# Side-chain preferences of an antibody against a cupin domain-containing protein

A strand-borne tyrosine, touched by both antibody chains, distinguishes the binding site on this cupin domain-containing protein from Alphaproteobacteria. The site combines a broad hydrophobic surface with several acidic side chains, and the binder is an antibody Fv.

Target sequence: MSDPFKNRTPSLNGPATDLSPVTPSDTTDLETVAVALYIEGAGTLSLETQKNETRTVAVGDFAILPVGVRRVNATGTTATGIHAFIVG

Starting design: VH: QVQLVQSGAEVKKPGASVKVSCKASGYTSNVFSFNWVRQATGQGLEWMGWILRLFGMKGYAQKFQGRVTMTRNTSISTAYMELSSLRSEDTAVYYCARQDFGPEASPFQYWGQGTTVTVSS VL: QSVLTQPPSVSAAPGQKVTISCSGSSSSFESYKISWYQQLPGTAPKLLIYDNNKRASGIPDRFSGSKSGTSATLGITGLQTGDEADYYCGTGPSLVKKSSVFGGGTKLTVL

Predicted complex (target, then binder):
């Protein structure tokens, strides 16, 4: 019996399934691509985006950055309390 | 300009439920949460929980866990707070407030006008 | 788990200065960003101060905030009768922490 929902992509308007703590790393990608980040402590973020672009952005306290993120680099990141929104 | 408009006053009996709505308008960002805060007469502000407009993720204060349900309908920019098994001590004004996120985030910049809920036998 | 403690009331004459304190019993208080709200009778709260010391848009500079150690302070100078209200300190809710958001409130009387 086939599963007609096997390849269904989660809706971006549906609930995220987790807010996962991120430890910045220059070598290790996130387990799954984040759909957004939540940051408790202001600073800079050095990101590898879903589209393989390196970006450095400044964020304030309690910020939500709605960007697809593959990795948060340790070098260039001073923001703290970084969490990934995980869907699916 | 951002506005939060709440549904009208409610009178309920103990054991019933109440559902209060909060419609947001005038916002330029989709990255905010609706927060529910209540205030009994002569008492302080009591935070009840949040629902994030983006993704619909929610969190409840422990005191209300099991009795409160927060939902939202993004197509009409409206959040709802439902409180069940009402008691007389649930008599209060219920506010919605907006928590913004982003480079210039500020807590609870915008508040609804409040919804009076009276629980009496 | 932290409780924000405020004095129940303060008073001062028109034109005077008053301060309202907000203190935490938790060791995590030093990491909090404190906000201050004014609530006029019969109205919703209004944000005055955020991030410990930043004034919200449209708030005159006679309102100020500071934070040191386990205590935060709202200062109001040049008191006016229209400042008579309840004042609350608070923290912004964290998406990952479920700590107390508001202090108990302080009634300011302008005599």

The prefixes H: and L: mark the binder's heavy and light chains, and unprefixed residues belong to the target. Numbering runs sequentially along each chain. All structures and effects on binding described here are computational predictions, not measurements.

In the starting design, H:Val31, H:Leu52, H:Phe55 and H:Met57 cover a surface that includes Ala16, Ile64 and Phe85. H:Phe101, L:Leu95 and L:Val96 gather around Tyr38, while L:Ser94 and L:Lys33 meet Glu40 and Asp61, respectively. Each mutant is built on the running best, initially this design, and compared with it.

## The heavy-chain loops and the Glu40 contact

Judged against the running best, isoleucine in place of H:Pro103 confers diminished predicted binding. This CDR-H3 proline has no steady target contact, and the mutant cannot be placed with confidence, so contacts do not explain the loss. Proline's restricted backbone may help shape the loop.

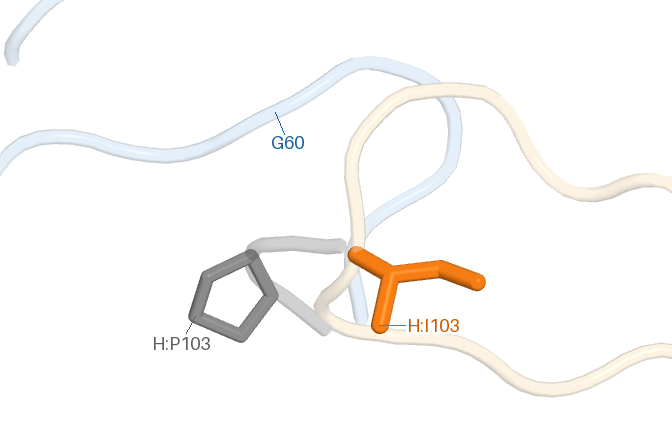
Isoleucine (orange) in place of H:Pro103 (gray), with the target's Gly60 in blue. Each close-up shows one of several predicted models, with close polar atoms joined by dashes; only those that persist from model to model count as bonds in the text.

With alanine in place of L:Ser94, computed affinity goes down sharply. The serine, in CDR-L3, hydrogen-bonds to Glu40, whereas the mutant has no reliable bound arrangement. Alanine differs only in lacking the hydroxyl, which suggests that the carboxylate needs a polar partner here.

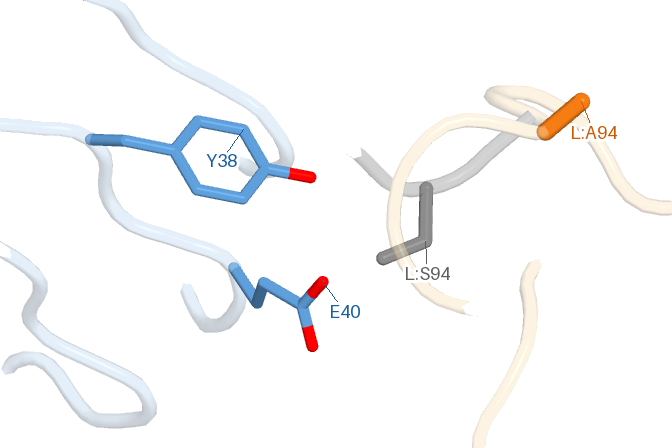
Alanine in place of L:Ser94, laid onto the earlier design's pose, with Tyr38 and Glu40.

Serine in place of H:Phe55 is likely to be highly detrimental to binding. This CDR-H2 ring rests against Leu12, Pro15, Ala16, Val35, Ala36 and Phe85. The mutant's placement is uncertain, but a small polar side chain presumably leaves much of that nonpolar patch uncovered.

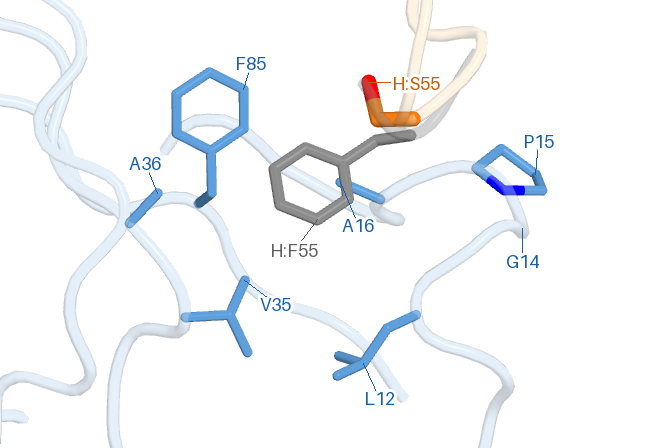
Serine in place of H:Phe55, overlaid on the earlier pose, with Leu12, Pro15, Ala16, Val35, Ala36 and Phe85.

The modeling suggests that threonine in place of H:Asp100 loosens binding. The aspartate only grazes Phe62, and the mutant yields no dependable complex. So faint a contact explains little, although the aspartate might support the conformation of CDR-H3.

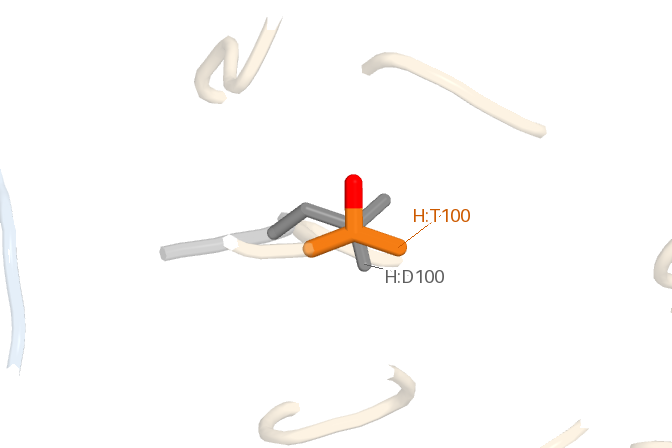
Threonine in place of H:Asp100, overlaid on the earlier pose, with no target residue near enough to draw.

Proline in place of L:Ser94 is predicted to make the antibody bind far worse. Proline cannot donate serine's hydrogen bond to Glu40, and no trustworthy bound geometry emerges. As with alanine, the missing donor is a plausible cause, perhaps compounded here by backbone strain.

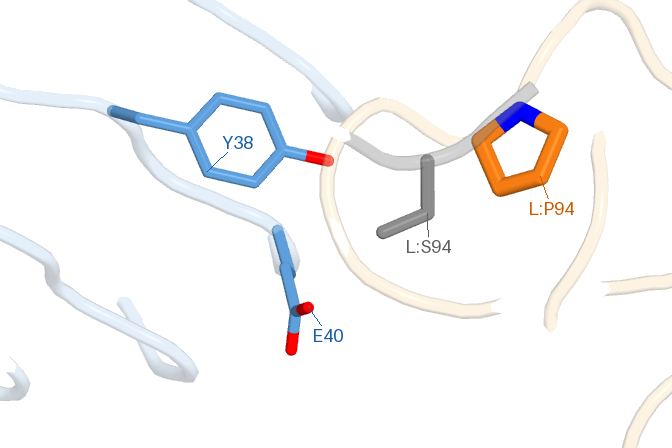
Proline in place of L:Ser94, with Tyr38 and Glu40.

The mutant with phenylalanine in place of H:Ser29 is expected to grip the target much less tightly. This CDR-H1 serine makes no consistent contact, and the mutant's binding mode is unresolved, leaving the cause open. A bulky ring could disturb the loop that presents H:Val31 to Ile64. The starting design remains the running best.

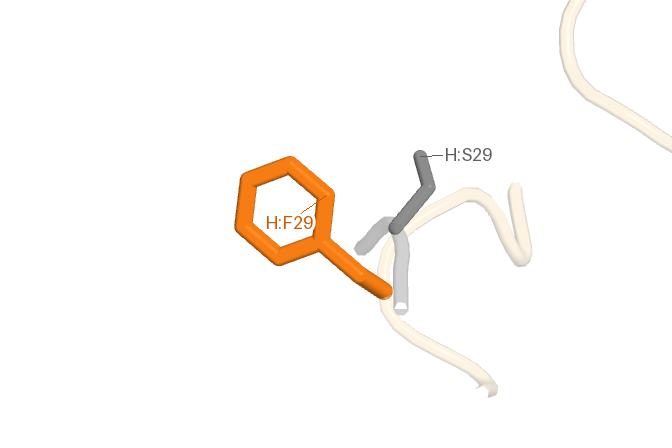
Phenylalanine in place of H:Ser29, overlaid on the earlier pose, with no target residue in drawing range.

## The light chain around Asp61 and Phe62

Against the running best, leucine in place of L:Gly92 confers improved predicted binding. Glycine offers no stable contact, whereas leucine reaches from CDR-L3 to lie against Phe62. H:Ala105 also meets that ring as L:Lys33 leaves it, and H:Leu54 gains contact with Leu12. Better nonpolar cover for Phe62 probably contributes to the gain. The substitution is carried forward.

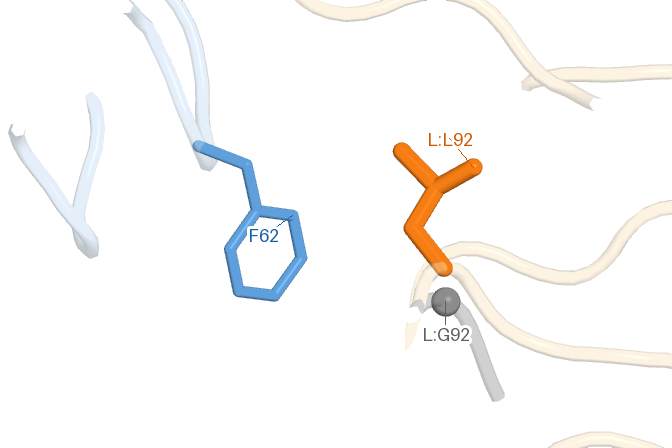
Leucine in place of L:Gly92, with Phe62.

With valine in place of L:Pro93, computed affinity goes up markedly. The proline has no persistent contact, and valine merely brushes Tyr38 and Phe62. Further along the loop, however, L:Leu95 recovers packing against Leu19 and L:Lys97 settles against Glu40. The benefit may therefore be indirect, with a compact residue free of proline's ring letting CDR-L3 seat better. This mutant, which retains L:Leu92, becomes the running best.

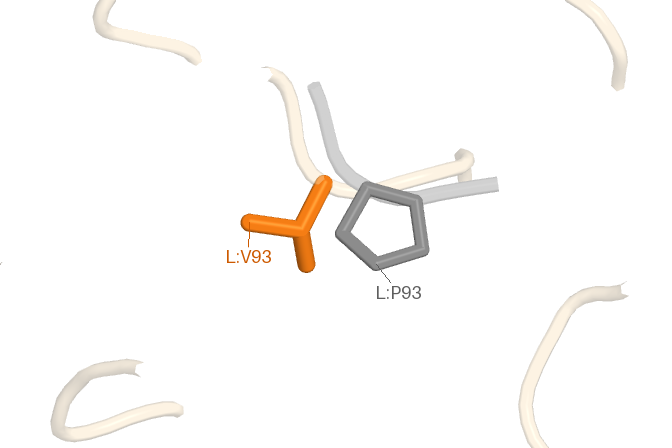
Valine in place of L:Pro93, with no target residue close enough to show.

Arginine in place of L:Lys33 is likely to be about neutral for binding. The CDR-L1 lysine lies against Asp61 and forms a salt bridge with it, and arginine keeps the bridge without the packing. Either positive side chain appears adequate, and the running best keeps lysine.

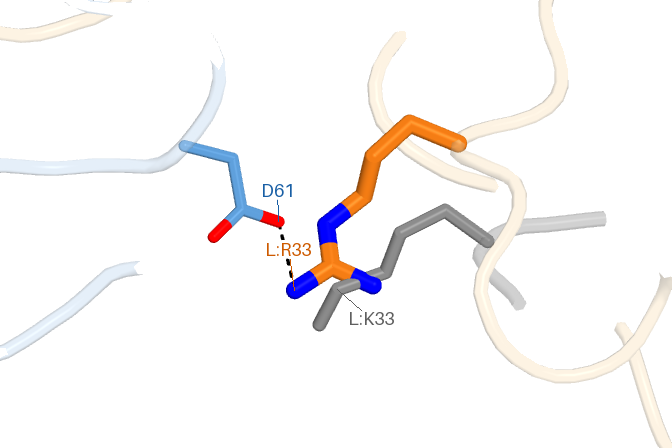
Arginine in place of L:Lys33, with Asp61.

The modeled complex suggests that arginine in place of L:Val93 greatly loosens binding. Valine's light touch on Tyr38 and Phe62 disappears, arginine finds no steady partner, and L:Lys97 no longer rests on Glu40. Removing proline thus seems insufficient: the loop apparently prefers a compact nonpolar residue to a long charged one. Valine stays.

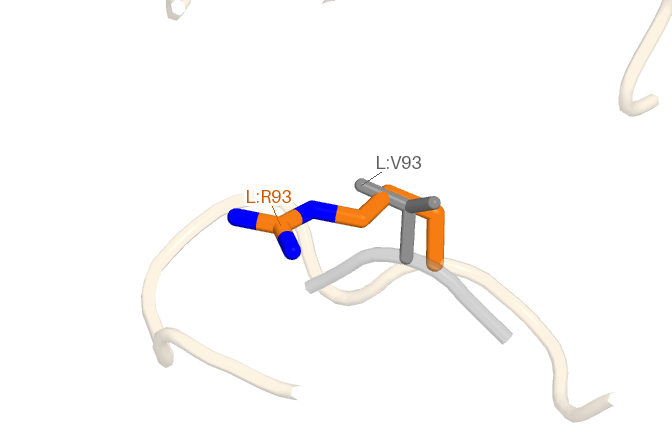
Arginine in place of L:Val93, with no target residue near enough to draw.

## The Tyr38 strand and Ile64

Tryptophan in place of L:Val96 is predicted to make the antibody bind worse. Valine fits among Leu19, Tyr38, Glu40 and His83. Tryptophan keeps Leu19 and His83 and reaches Pro21, but gives up Tyr38 and Glu40, while L:Leu95 loses Leu19. A new backbone hydrogen bond between H:Gly102 and Ile64, and contact between H:Glu104 and Gly60, do not compensate. The indole is probably too large to sit where valine does.

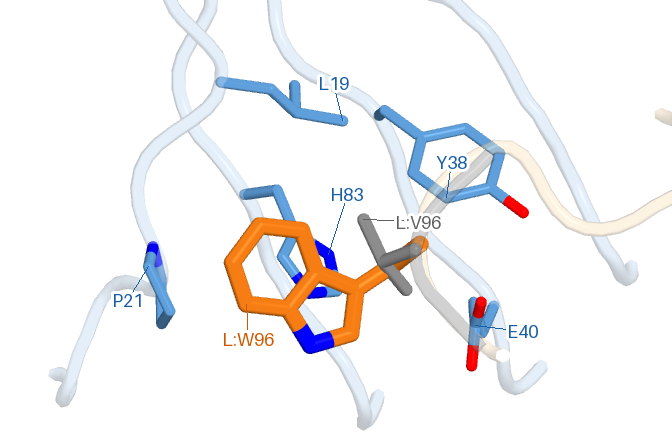
Tryptophan in place of L:Val96, with Leu19, Pro21, Tyr38, Glu40 and His83.

With arginine in place of L:Ser94, expected affinity goes down. In the running best, serine hydrogen-bonds to Glu40 and touches Phe62. Arginine keeps the Phe62 contact and forms a salt bridge with Glu40, but L:Lys97 loses both its own bridge and its packing there. The two cations seem to compete for a carboxylate that serine can share with the lysine.

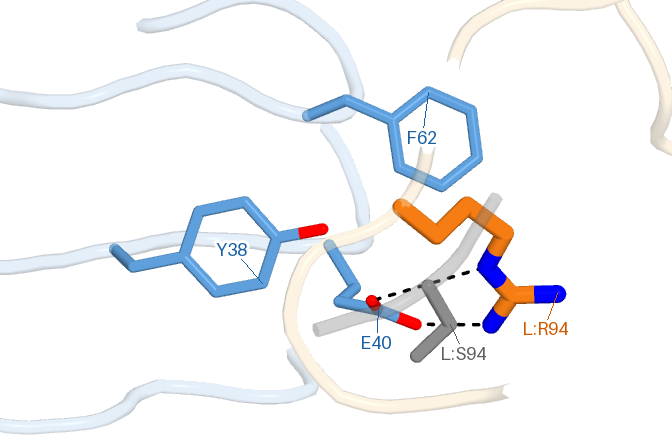
Arginine in place of L:Ser94, with Tyr38, Glu40 and Phe62.

Leucine in place of H:Phe101 is likely, relative to the running best, to be detrimental to binding. The CDR-H3 phenylalanine spans Tyr38 and Ile64. Leucine holds Ile64 and adds a backbone hydrogen bond to it, but loses Tyr38, and the packing of L:Lys97 against Glu40 also lapses. Hydrophobicity without the ring's reach appears insufficient.

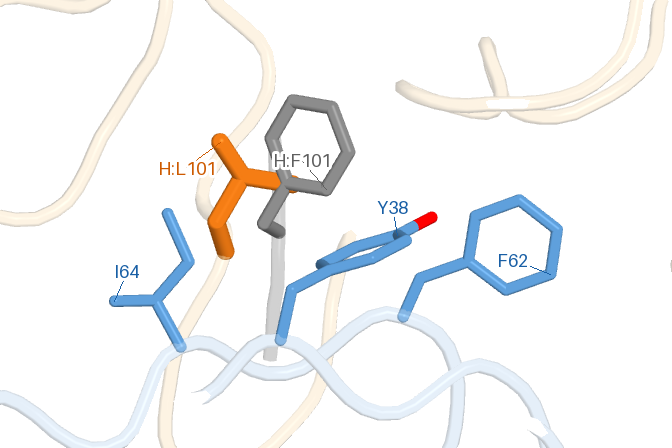
Leucine in place of H:Phe101, with Tyr38, Phe62 and Ile64.

In the modeled complex, valine in place of H:Phe101 loosens binding severely. Valine likewise keeps Ile64 and loses Tyr38, while both it and H:Gly102 gain backbone hydrogen bonds to Ile64. These bonds apparently cannot offset a side chain even shorter than leucine.

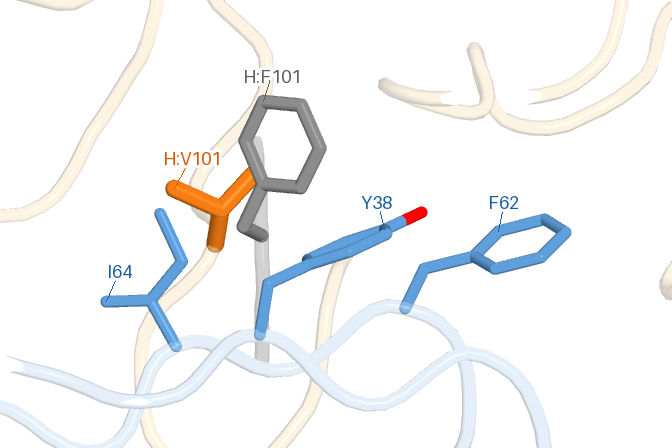
Valine in place of H:Phe101, with Tyr38, Phe62 and Ile64.

Tyrosine in place of H:Phe101 is predicted to leave binding essentially unchanged. It preserves contact with both Tyr38 and Ile64 and adds the backbone hydrogen bond to Ile64. Since all three replacements make that bond, the aromatic contact with Tyr38 better accounts for the difference between them. Phenylalanine is retained.

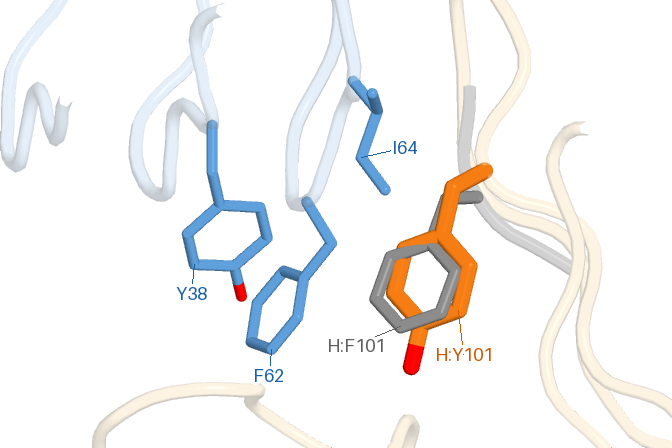
Tyrosine in place of H:Phe101, with Tyr38, Phe62 and Ile64.

The mutant with lysine in place of L:Leu95 is expected to grip the target far less tightly. Leucine nestles against Leu19 and Tyr38 and hydrogen-bonds to Tyr38 through its own backbone. The mutant cannot be positioned reliably, but burying a charge on this largely nonpolar surface is plausibly costly. Leucine stays.

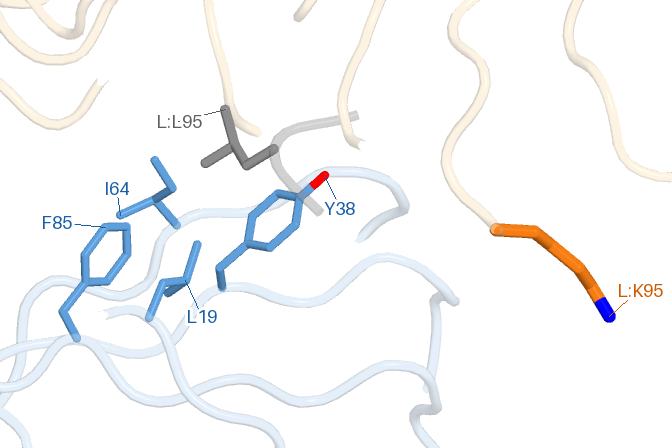
Lysine in place of L:Leu95, overlaid on the earlier pose, with Leu19, Tyr38, Ile64 and Phe85.

## The interface as a whole

The best design overall carries leucine in place of L:Gly92 and valine in place of L:Pro93. It is predicted to bind far better than the starting design, with moderate confidence in the modeled interface.

Final design: VH: QVQLVQSGAEVKKPGASVKVSCKASGYTSNVFSFNWVRQATGQGLEWMGWILRLFGMKGYAQKFQGRVTMTRNTSISTAYMELSSLRSEDTAVYYCARQDFGPEASPFQYWGQGTTVTVSS VL: QSVLTQPPSVSAAPGQKVTISCSGSSSSFESYKISWYQQLPGTAPKLLIYDNNKRASGIPDRFSGSKSGTSATLGITGLQTGDEADYYCGTLVSLVKKSSVFGGGTKLTVL

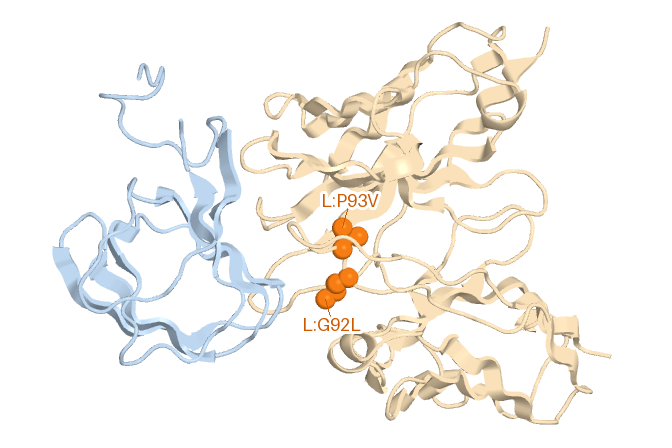
The whole final complex, with the target pale blue, the binder pale orange and the changed side chains, L:Leu92 and L:Val93, as orange spheres.

The predictions favor broad nonpolar cover of this target. On the heavy chain, that means a large hydrophobic residue at H:55, accompanied by H:Val31, H:Leu52 and H:Met57, and phenylalanine or tyrosine at H:101 to span Tyr38 and Ile64. In CDR-L3, they favor leucine at L:92 against Phe62, compact valines at L:93 and L:96, and leucine at L:95 against Leu19 and Tyr38. For the acidic residues, they favor a small hydrogen-bond donor at L:94 that shares Glu40 with L:Lys97, and lysine or arginine at L:33 for Asp61.

They disfavor added positive charge at L:93 through L:95, loss of the L:94 hydroxyl, great bulk at L:96, and smaller nonaromatic residues at H:55 or H:101. They also favor keeping H:Ser29, H:Asp100 and H:Pro103, since a loop residue with little or no target contact is not necessarily free to change.